Minibinder recognition of a DUF2787 family protein

The surface covered by the binder lay on a DUF2787 family protein from an unclassified Ferrimonas. It comprised a helical face bearing leucines, aromatic rings and polar side chains, together with adjoining strands and loops rich in glycine, serine and tyrosine. All structures and binding effects described here were predicted by computation, and none is an experimental observation.

Target sequence: MTQIAHIDTTGLPFRLKLSLLRQLEFHLAEVLRTWPSSTSLTLNYRDPSYSSATGGYHPVEIRLERYGAKGSWRLCYITDFAYFGDGPHVELAKELDFDFTSGVGYQAYAGEHPIRRCLQLFRLWEANFLHYLSNGVYQMQSSIDCPHQN

Starting binder, 94 residues: MEKVKIFLFISDSDDDLDLGSFLPPEKAEEFLEALEEKGVDVEKLLEEVLSKGFAGGATFVADVEVNGKKYTVVLTNIMGSAVLYAIPQKEKSQ

Here is the predicted structure of the unmutated complex.
Amino acid sequence: MTQIAHIDTTGLPFRLKLSLLRQLEFHLAEVLRTWPSSTSLTLNYRDPSYSSATGGYHPVEIRLERYGAKGSWRLCYITDFAYFGDGPHVELAKELDFDFTSGVGYQAYAGEHPIRRCLQLFRLWEANFLHYLSNGVYQMQSSIDCPHQN
Amino acid sequence: MEKVKIFLFISDSDDDLDLGSFLPPEKAEEFLEALEEKGVDVEKLLEEVLSKGFAGGATFVADVEVNGKKYTVVLTNIMGSAVLYAIPQKEKSQ
């Protein structure tokens, strides 16, 4: 039996593109080769050259969790970040956030909204993310939480 | 203007029974015209918003009135797509 991780999308407010799902499952499987007992992890996609001075591709953080020993993984949130401000007070902060666990979507200037009202924004983000991912613009890193937490 | 997408987000007002959606181009143009009436050079603004798309959240915010209703307009860049939000202003807080 191969150790293939599957993400259960049942109950998500958005249908994910198949290519997004397959990319996440591929990266998840890579993490699980090292940490096969993990029940929670975060995937971080980053352009190392992104800076407030020169621009670049915005960082993305994706959270995955599971509860069962044979359980499917669940997509918890997708967050996109950008630099905000000018001069010495530029900070990296949330630009978009799709929190599937709480049912809230966030846009840095429009605030929080019920996630079901964010479908077209999600599809715009998804298309752009997949395009950049396929062009190899990101370095992917992962972090795991303490096993058995929660 | 390589990739300009006009997207109008509707707040959670009771008058907005539909979920947030993209507007037809004709409706979106009403908000661009309202900006021009306030003295905004919309073409230059769009160029600036699109040129800063890799540097961060390039954003323009203004108050406008369209057909007697007041809105906060936010024009920003989502990873190379120019996106306009028009958020109806509430007449009173809850």

At the start, binder F7, L19 and F22 lay against R117 and Q120 of the target helix, while binder I78, M79 and S81 covered its stretch from L124 to Y132. Binder F9, F54, V74 and Y85 reached the neighbouring strands and loops. Every edit was made in the binder and compared with the parent, meaning the best design up to that point.

Trial 1. G53R placed a long, positively charged side chain at a binder loop position that had no consistent contact with the target. Predicted binding was essentially unchanged, and the starting design remained the parent. R53 formed a main-chain hydrogen bond with target G55, and binder M1 settled against target H131. Such a hydrogen bond does not use the arginine side chain, which apparently added little.

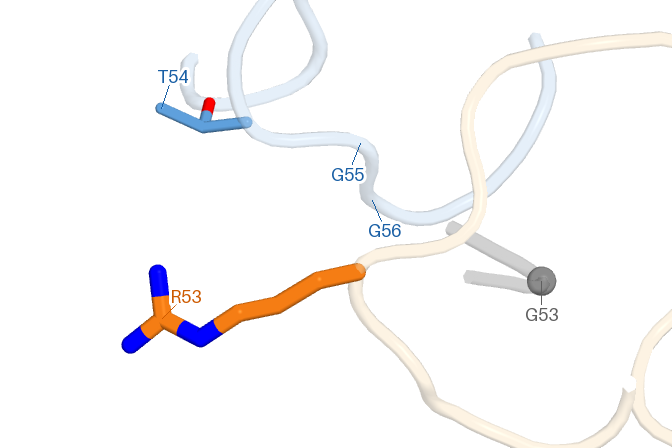
G53R near target T54, G55 and G56, with the old binder laid onto the new pose, the old side chain in gray, the new one in orange and target residues in blue. Dashes in these pictures mark polar contacts in a single prediction; the description keeps to bonds found in a majority of the models.

Trial 2. S21R+S81I replaced two binder serines: S21 grazed target Q120 from a loop, and S81 rested on target L124 from a strand. Predicted affinity was lower, and the pair was dropped. R21 now packed against Q120, and I81 still met L124. Larger side chains at these points thus brought no net benefit, although the contacts did not reveal which edit was responsible.

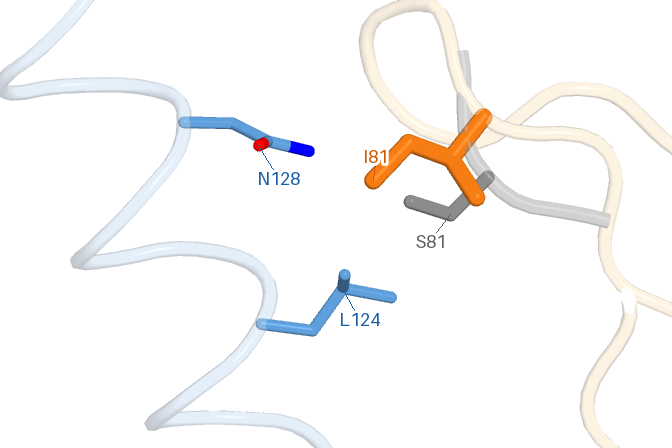
S81I beside target L124 and N128.

Trial 3. T59I+S81F put hydrophobic side chains at binder strand position 59, which had no steady partner, and at position 81, next to target L124. This variant was a much poorer predicted binder and was discarded. It could not be placed on the target with confidence, so no new contacts could be assigned. A phenyl ring may have been too bulky for the space held by serine, but a contribution from T59I could not be excluded.

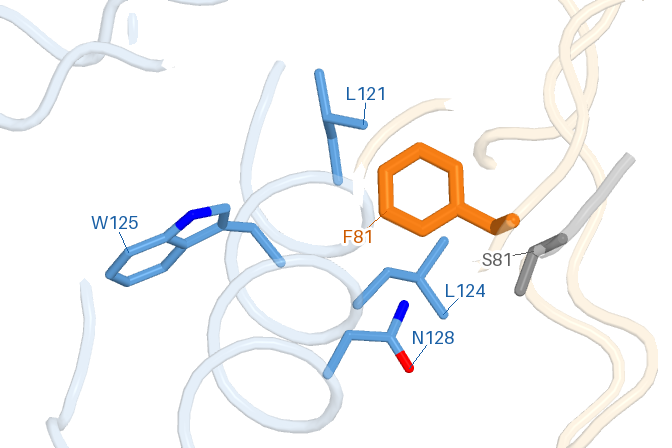
S81F with target L121, L124, W125 and N128.

Trial 4. A55L enlarged a binder loop alanine that lightly brushed target Y50, S51, S52, G55, G56 and Y83. Predicted binding stayed about the same, so the parent was kept. L55 lay against target T54 and G55 and made a hydrogen bond involving the backbone with Y50. The target loop seemed able to accommodate leucine, but its small, polar residues probably offered little hydrophobic burial in return.

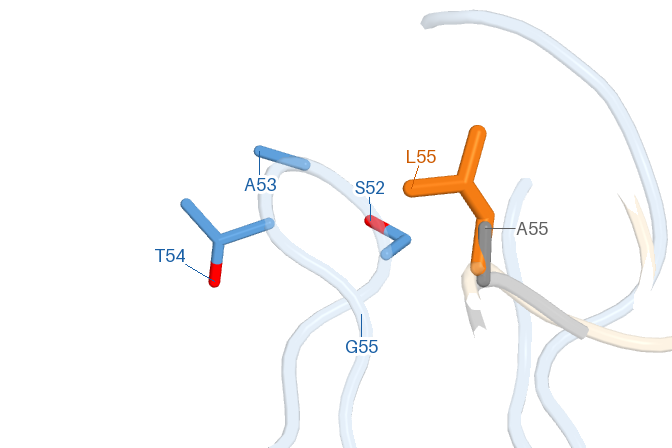
A55L next to target S52, A53, T54 and G55.

Trial 5. F9M exchanged the binder ring that packed on target H113 for a flexible, unbranched side chain. The edit left predicted affinity about where it was and was not adopted. M9 found no lasting partner, and binder I78 lost touch with target L96. The contact with H113 therefore appeared to contribute little in the starting design.

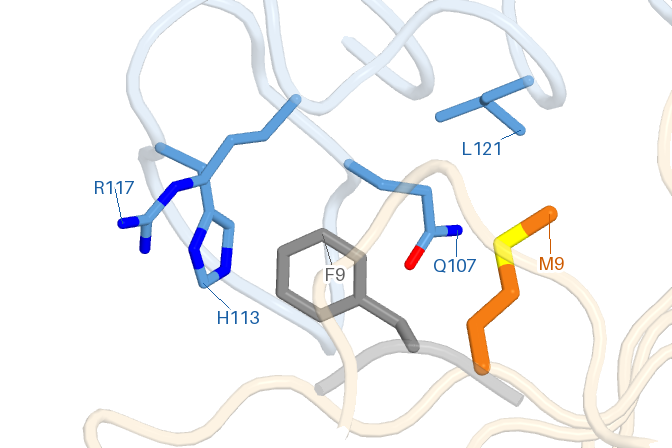
F9M with target Q107, H113, R117 and L121.

Trial 6. S81T added a methyl group to the binder serine resting on target L124. It was predicted to boost binding greatly, and this design became the parent. T81 kept the L124 contact and formed a hydrogen bond with target N128. Binder F22 also gained target L121, and binder I78 gained L121 and W125, suggesting a closer fit along the helix. Threonine favors strands and can offer a methyl group to a leucine and a hydroxyl to an asparagine. The isoleucine and phenylalanine tried earlier, each with a second edit, were larger and lacked that hydroxyl.

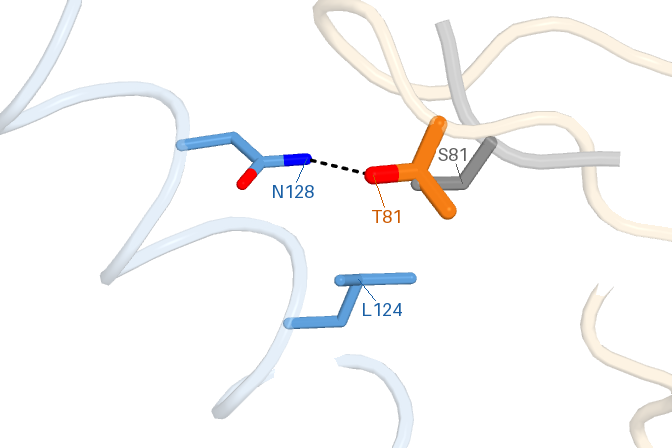
S81T beside target L124 and N128.

Trial 7. G20V+T59E altered a binder loop glycine, whose main chain hydrogen-bonded to that of target R117, and the uncontacted strand threonine. Predicted binding was sharply reduced, and neither edit was retained. V20 packed on target H113 and C118 instead, while E59 only skimmed target Y109. Binder N77 and M79 found additional partners, but binder K5, F7 and F9 parted from target L124, L121 and A110, respectively. The binder seemed to have shifted at the expense of packing around its first strand.

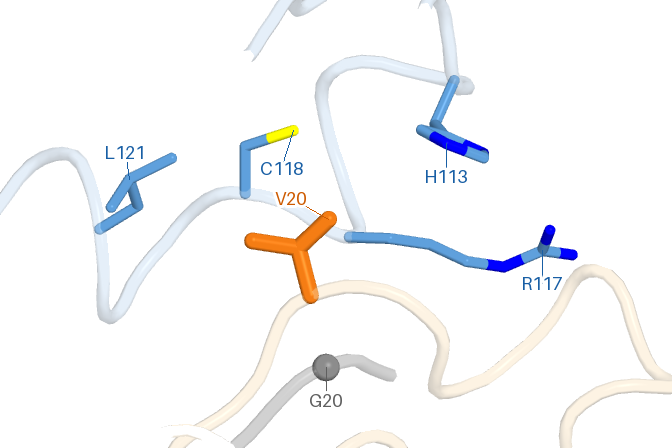
G20V with target H113, R117, C118 and L121.

Trial 8. T59E was next made alone, at the binder position with no regular target contact. Predicted affinity was lower, and the S81T parent stood. E59 again skimmed target Y109, and the same contacts of binder K5, F7 and F9 disappeared, despite new ones from binder M1 and L19. Glutamate could thus account for that rearrangement, perhaps because it suited the strand less well than threonine. The steeper fall in trial 7 suggested an additional cost from G20V.

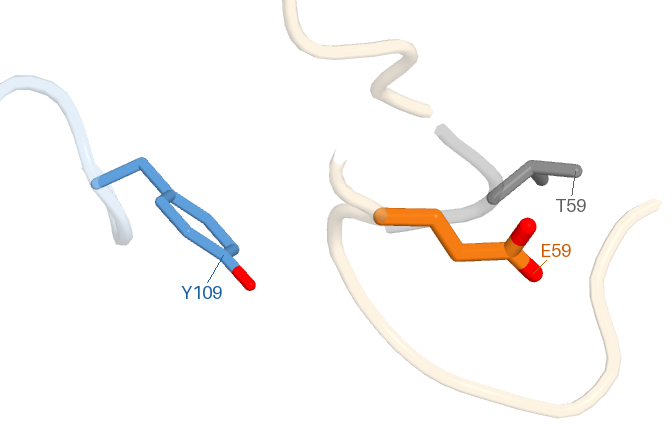
T59E near target Y109.

Trial 9. F54H+A58D made two binder loop residues more polar. F54 had lightly touched target Y50, G55, G56 and H58, and A58 had packed on target Y109. The pair was predicted to diminish binding considerably and was set aside. H54 lay against target G56, Y57 and Y132, but D58 had no stable contact. Binder M1 gained partners, while binder I10, F22 and A55 lost target R117, L121 and S52, respectively. A carboxylate is a poor substitute for a methyl group against an aromatic ring, which may explain part of the combined effect.

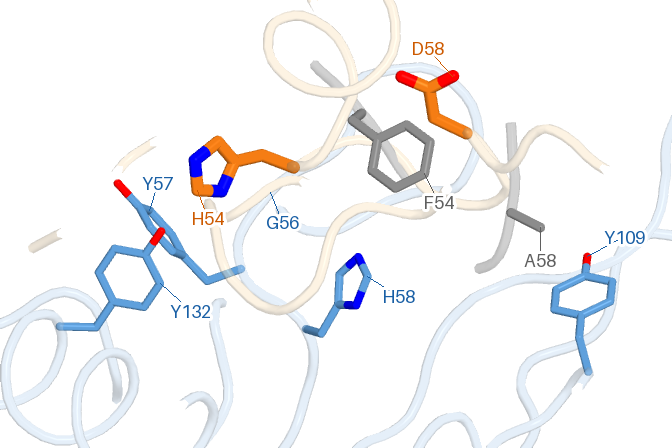
F54H+A58D with target G56, Y57, H58, Y109 and Y132.

Trial 10. V74D+M79T changed binder V74, which packed on target Y109, and binder M79, which lay against target W125, N128 and Y132 and made backbone hydrogen bonds to the last two. Predicted affinity was far lower, and the parent was kept. No reliable arrangement of the complex emerged. Aspartate put a charge at a hydrophobic contact, and threonine lacked the reach of methionine, so either could have undermined the interface.

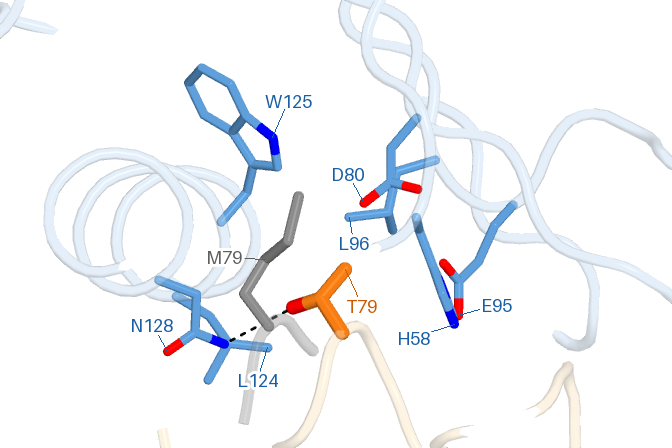
M79T with target residues including L96, L124, W125 and N128.

Trial 11. F7L+F22L swapped two binder rings for smaller aliphatic groups. F7 had packed on target L121, while F22 covered target Q120, L121 and L124 and made a backbone hydrogen bond to Q120. The result was a far poorer predicted binder and was not carried forward. Neither leucine held a steady contact, and binder F9, I10 and I78 also lost partners, despite gains at binder L19 and F54. Hydrophobicity alone seemed insufficient here: at least one of the rings was probably needed for its size and shape.

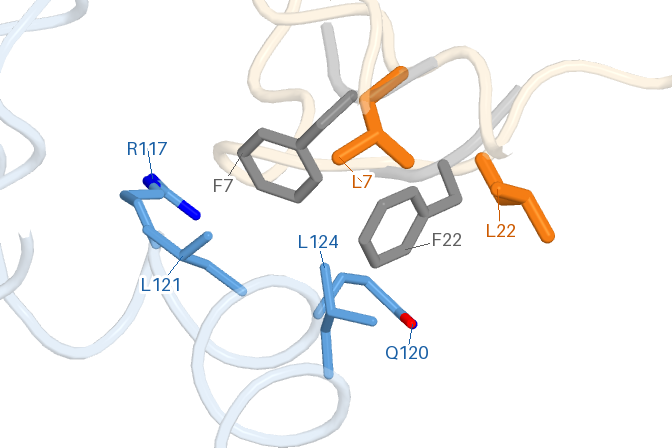
F7L+F22L with target R117, Q120, L121 and L124.

Trial 12. G20P+I78V replaced the binder glycine bonded to the main chain of target R117 and shortened the isoleucine that packed on target L96, L121, L124 and W125. Predicted binding was improved, and both edits joined S81T in the new parent. P20 packed against R117 in place of the hydrogen bond. V78 gave up L121 but retained the rest of its packing and its backbone hydrogen bond to target N128. Proline may have stiffened the loop while presenting a nonpolar ring to the arginine, although the gain could not be divided between the edits.

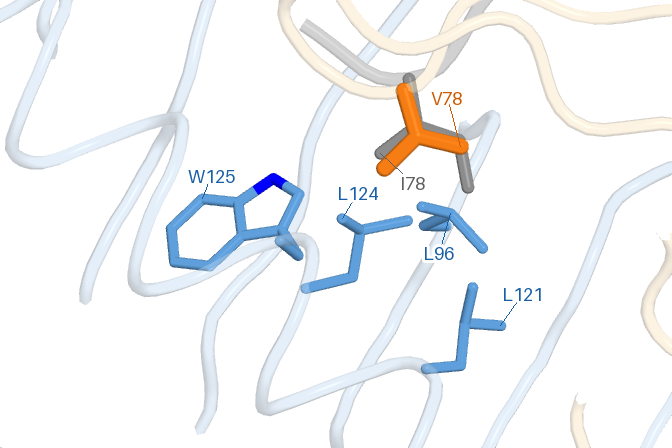
I78V with target L96, L121, L124 and W125.

Trial 13. A55D+M79W edited binder A55, which now packed on target S52 and made backbone hydrogen bonds to target Y50 and Y83, and binder M79, which lay against target W125, N128 and Y132. Predicted binding fell steeply, and the pair was rejected. The binder had no dependable modelled position. Rigid tryptophan may not have fitted where methionine could bend, or aspartate may have disturbed the closely apposed loops. Both replacements of M79 had company, so its own importance remained an inference.

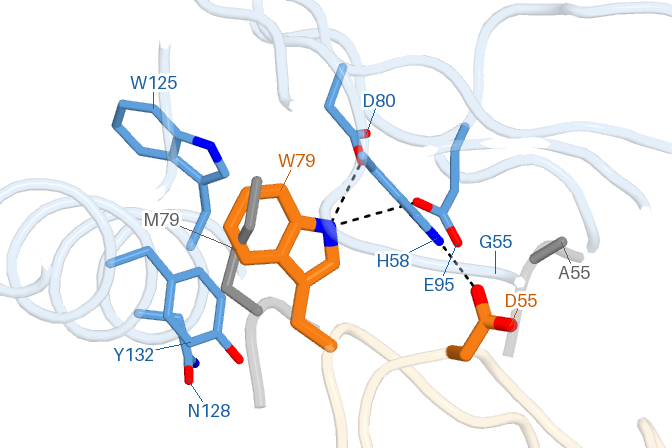
A55D+M79W with target residues including G55, H58, W125, N128 and Y132.

Trial 14. G53R+Y85F revisited binder G53, now grazing target T54 and G55, and removed the hydroxyl from binder Y85, which packed on target Q107 and L121. The combination was predicted to diminish binding greatly, leaving the parent in place. R53 brushed target G56, and F85 kept the tyrosine's partners. Binder F7 gained target Q120, but binder K5, F22 and V78 lost target L124, L121 and L96, respectively. The neutrality of G53R in trial 1 cast suspicion on Y85F, though that comparison involved a different parent.

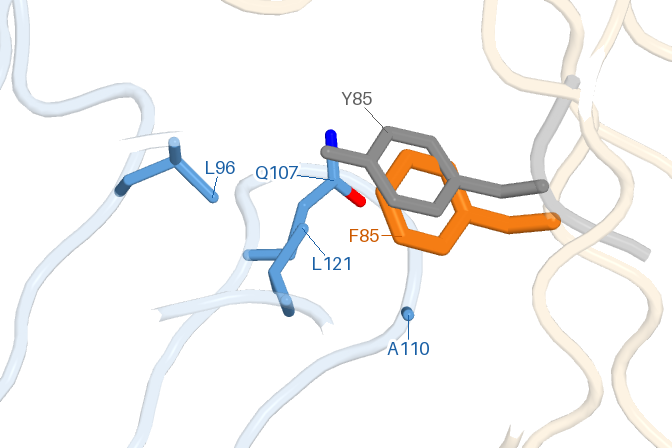
Y85F with target L96, Q107, A110 and L121.

Trial 15. P20V replaced the binder proline that lay against target R117. Predicted affinity was much lower, so proline stayed. V20 made a main-chain hydrogen bond with R117, and binder G53 and F54 gained contacts with the target loop. However, binder F22, A55 and V78 separated from target L121, S52 and L96, respectively. Valine had now compared poorly with proline and, apparently, with glycine. Its branched side chain may have disfavored a loop shape that both could adopt.

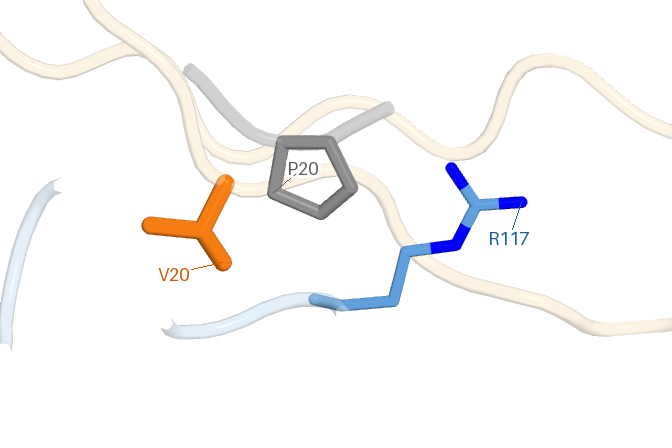
P20V beside target R117.

Trial 16. K3E reversed the charge of a binder loop residue with no persistent target contact. It gave a much poorer predicted binder and was discarded. E3 made no steady contact either, yet binder K5, F9 and A55 lost target L124, A110 and S52, respectively. Local contacts did not explain the result, and an indirect effect on the binder's fold or placement was only a possibility.

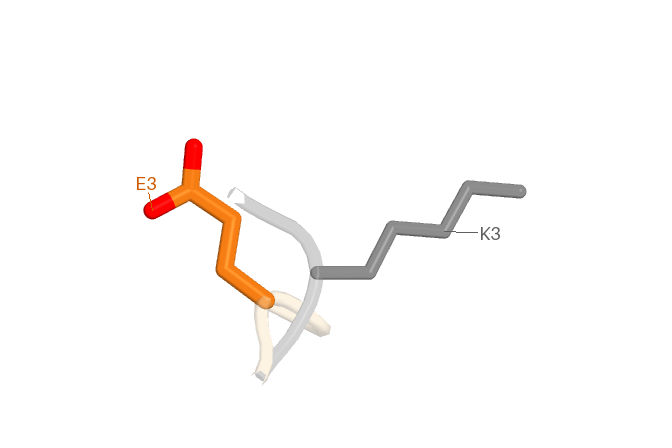
K3E, with no target residue close enough to be drawn.

Trial 17. S21T+Y85F added a methyl group to the binder serine grazing target Q120 and again removed the hydroxyl from the tyrosine on target Q107 and L121. Predicted binding was strongly reduced, and the parent was retained. T21 still only grazed Q120, while F85 kept its partners and added target A110. Gains at binder D18, T59 and V78 accompanied losses at F9, A55 and A58, including the main-chain bond from A55 to target Y83. Both variants containing Y85F had fared badly, hinting that the hydroxyl mattered, but the edit was never isolated and the contacts showed no role for that group.

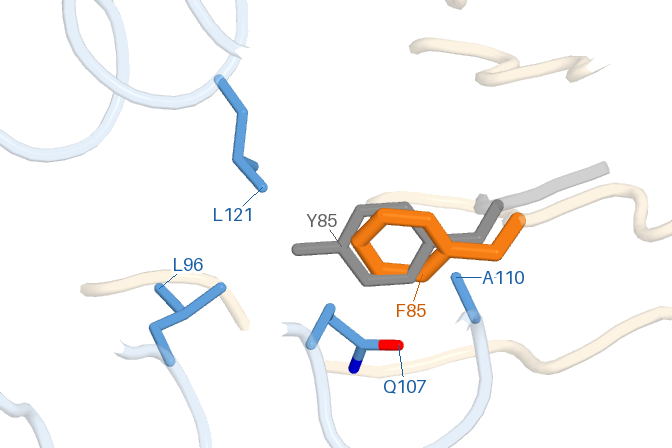
Y85F with target L96, Q107, A110 and L121.

The best design overall came from trial 12 and carried G20P+I78V+S81T. It was a far better predicted binder than the starting design, and its interface was modelled with confidence.

Final binder: MEKVKIFLFISDSDDDLDLPSFLPPEKAEEFLEALEEKGVDVEKLLEEVLSKGFAGGATFVADVEVNGKKYTVVLTNVMGTAVLYAIPQKEKSQ

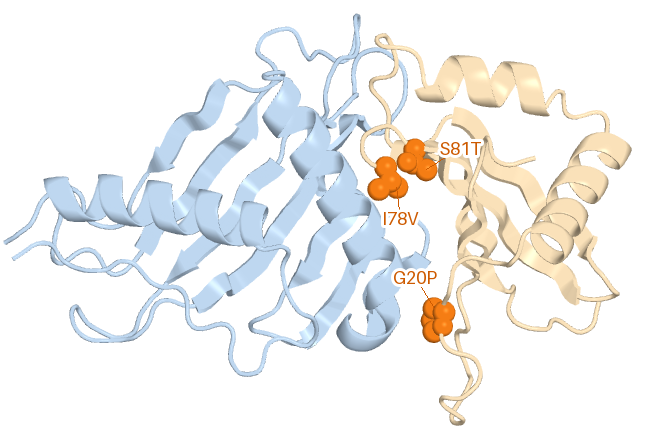
The whole final complex, with the target in pale blue, the binder in pale orange and the side chains that differ from the start as orange spheres.

The predictions favored close, mostly nonpolar coverage of the target helix. The clearest preference was for threonine at binder position 81, small enough to sit on target L124 and able to hydrogen-bond to target N128. Beside it, binder V78 packed on target L96, L124 and W125, and flexible M79 lay against target W125 and Y132, with backbone hydrogen bonds to N128 and Y132. Further along the helix, the favored arrangement kept aromatic rings at binder positions 7 and 22 against target L121, and proline at position 20 against target R117.

Beyond the helix, the best design covered target Y109 with the nonpolar binder residues A58, V61, V74 and I87, kept binder Y85 on target Q107 and L121, and held the target's loop and Y83 largely through backbone hydrogen bonds from binder residues 52 to 57. The predictions argued directly against valine at binder position 20 and glutamate at positions 3 and 59. Paired edits gave less certain warnings against bulky hydrophobic groups at 81, aspartate at 55, 58 or 74, leucine at 7 and 22, and replacement of M79 or Y85. Added contacts elsewhere did not rescue predicted binding when packing on the target helix was lost.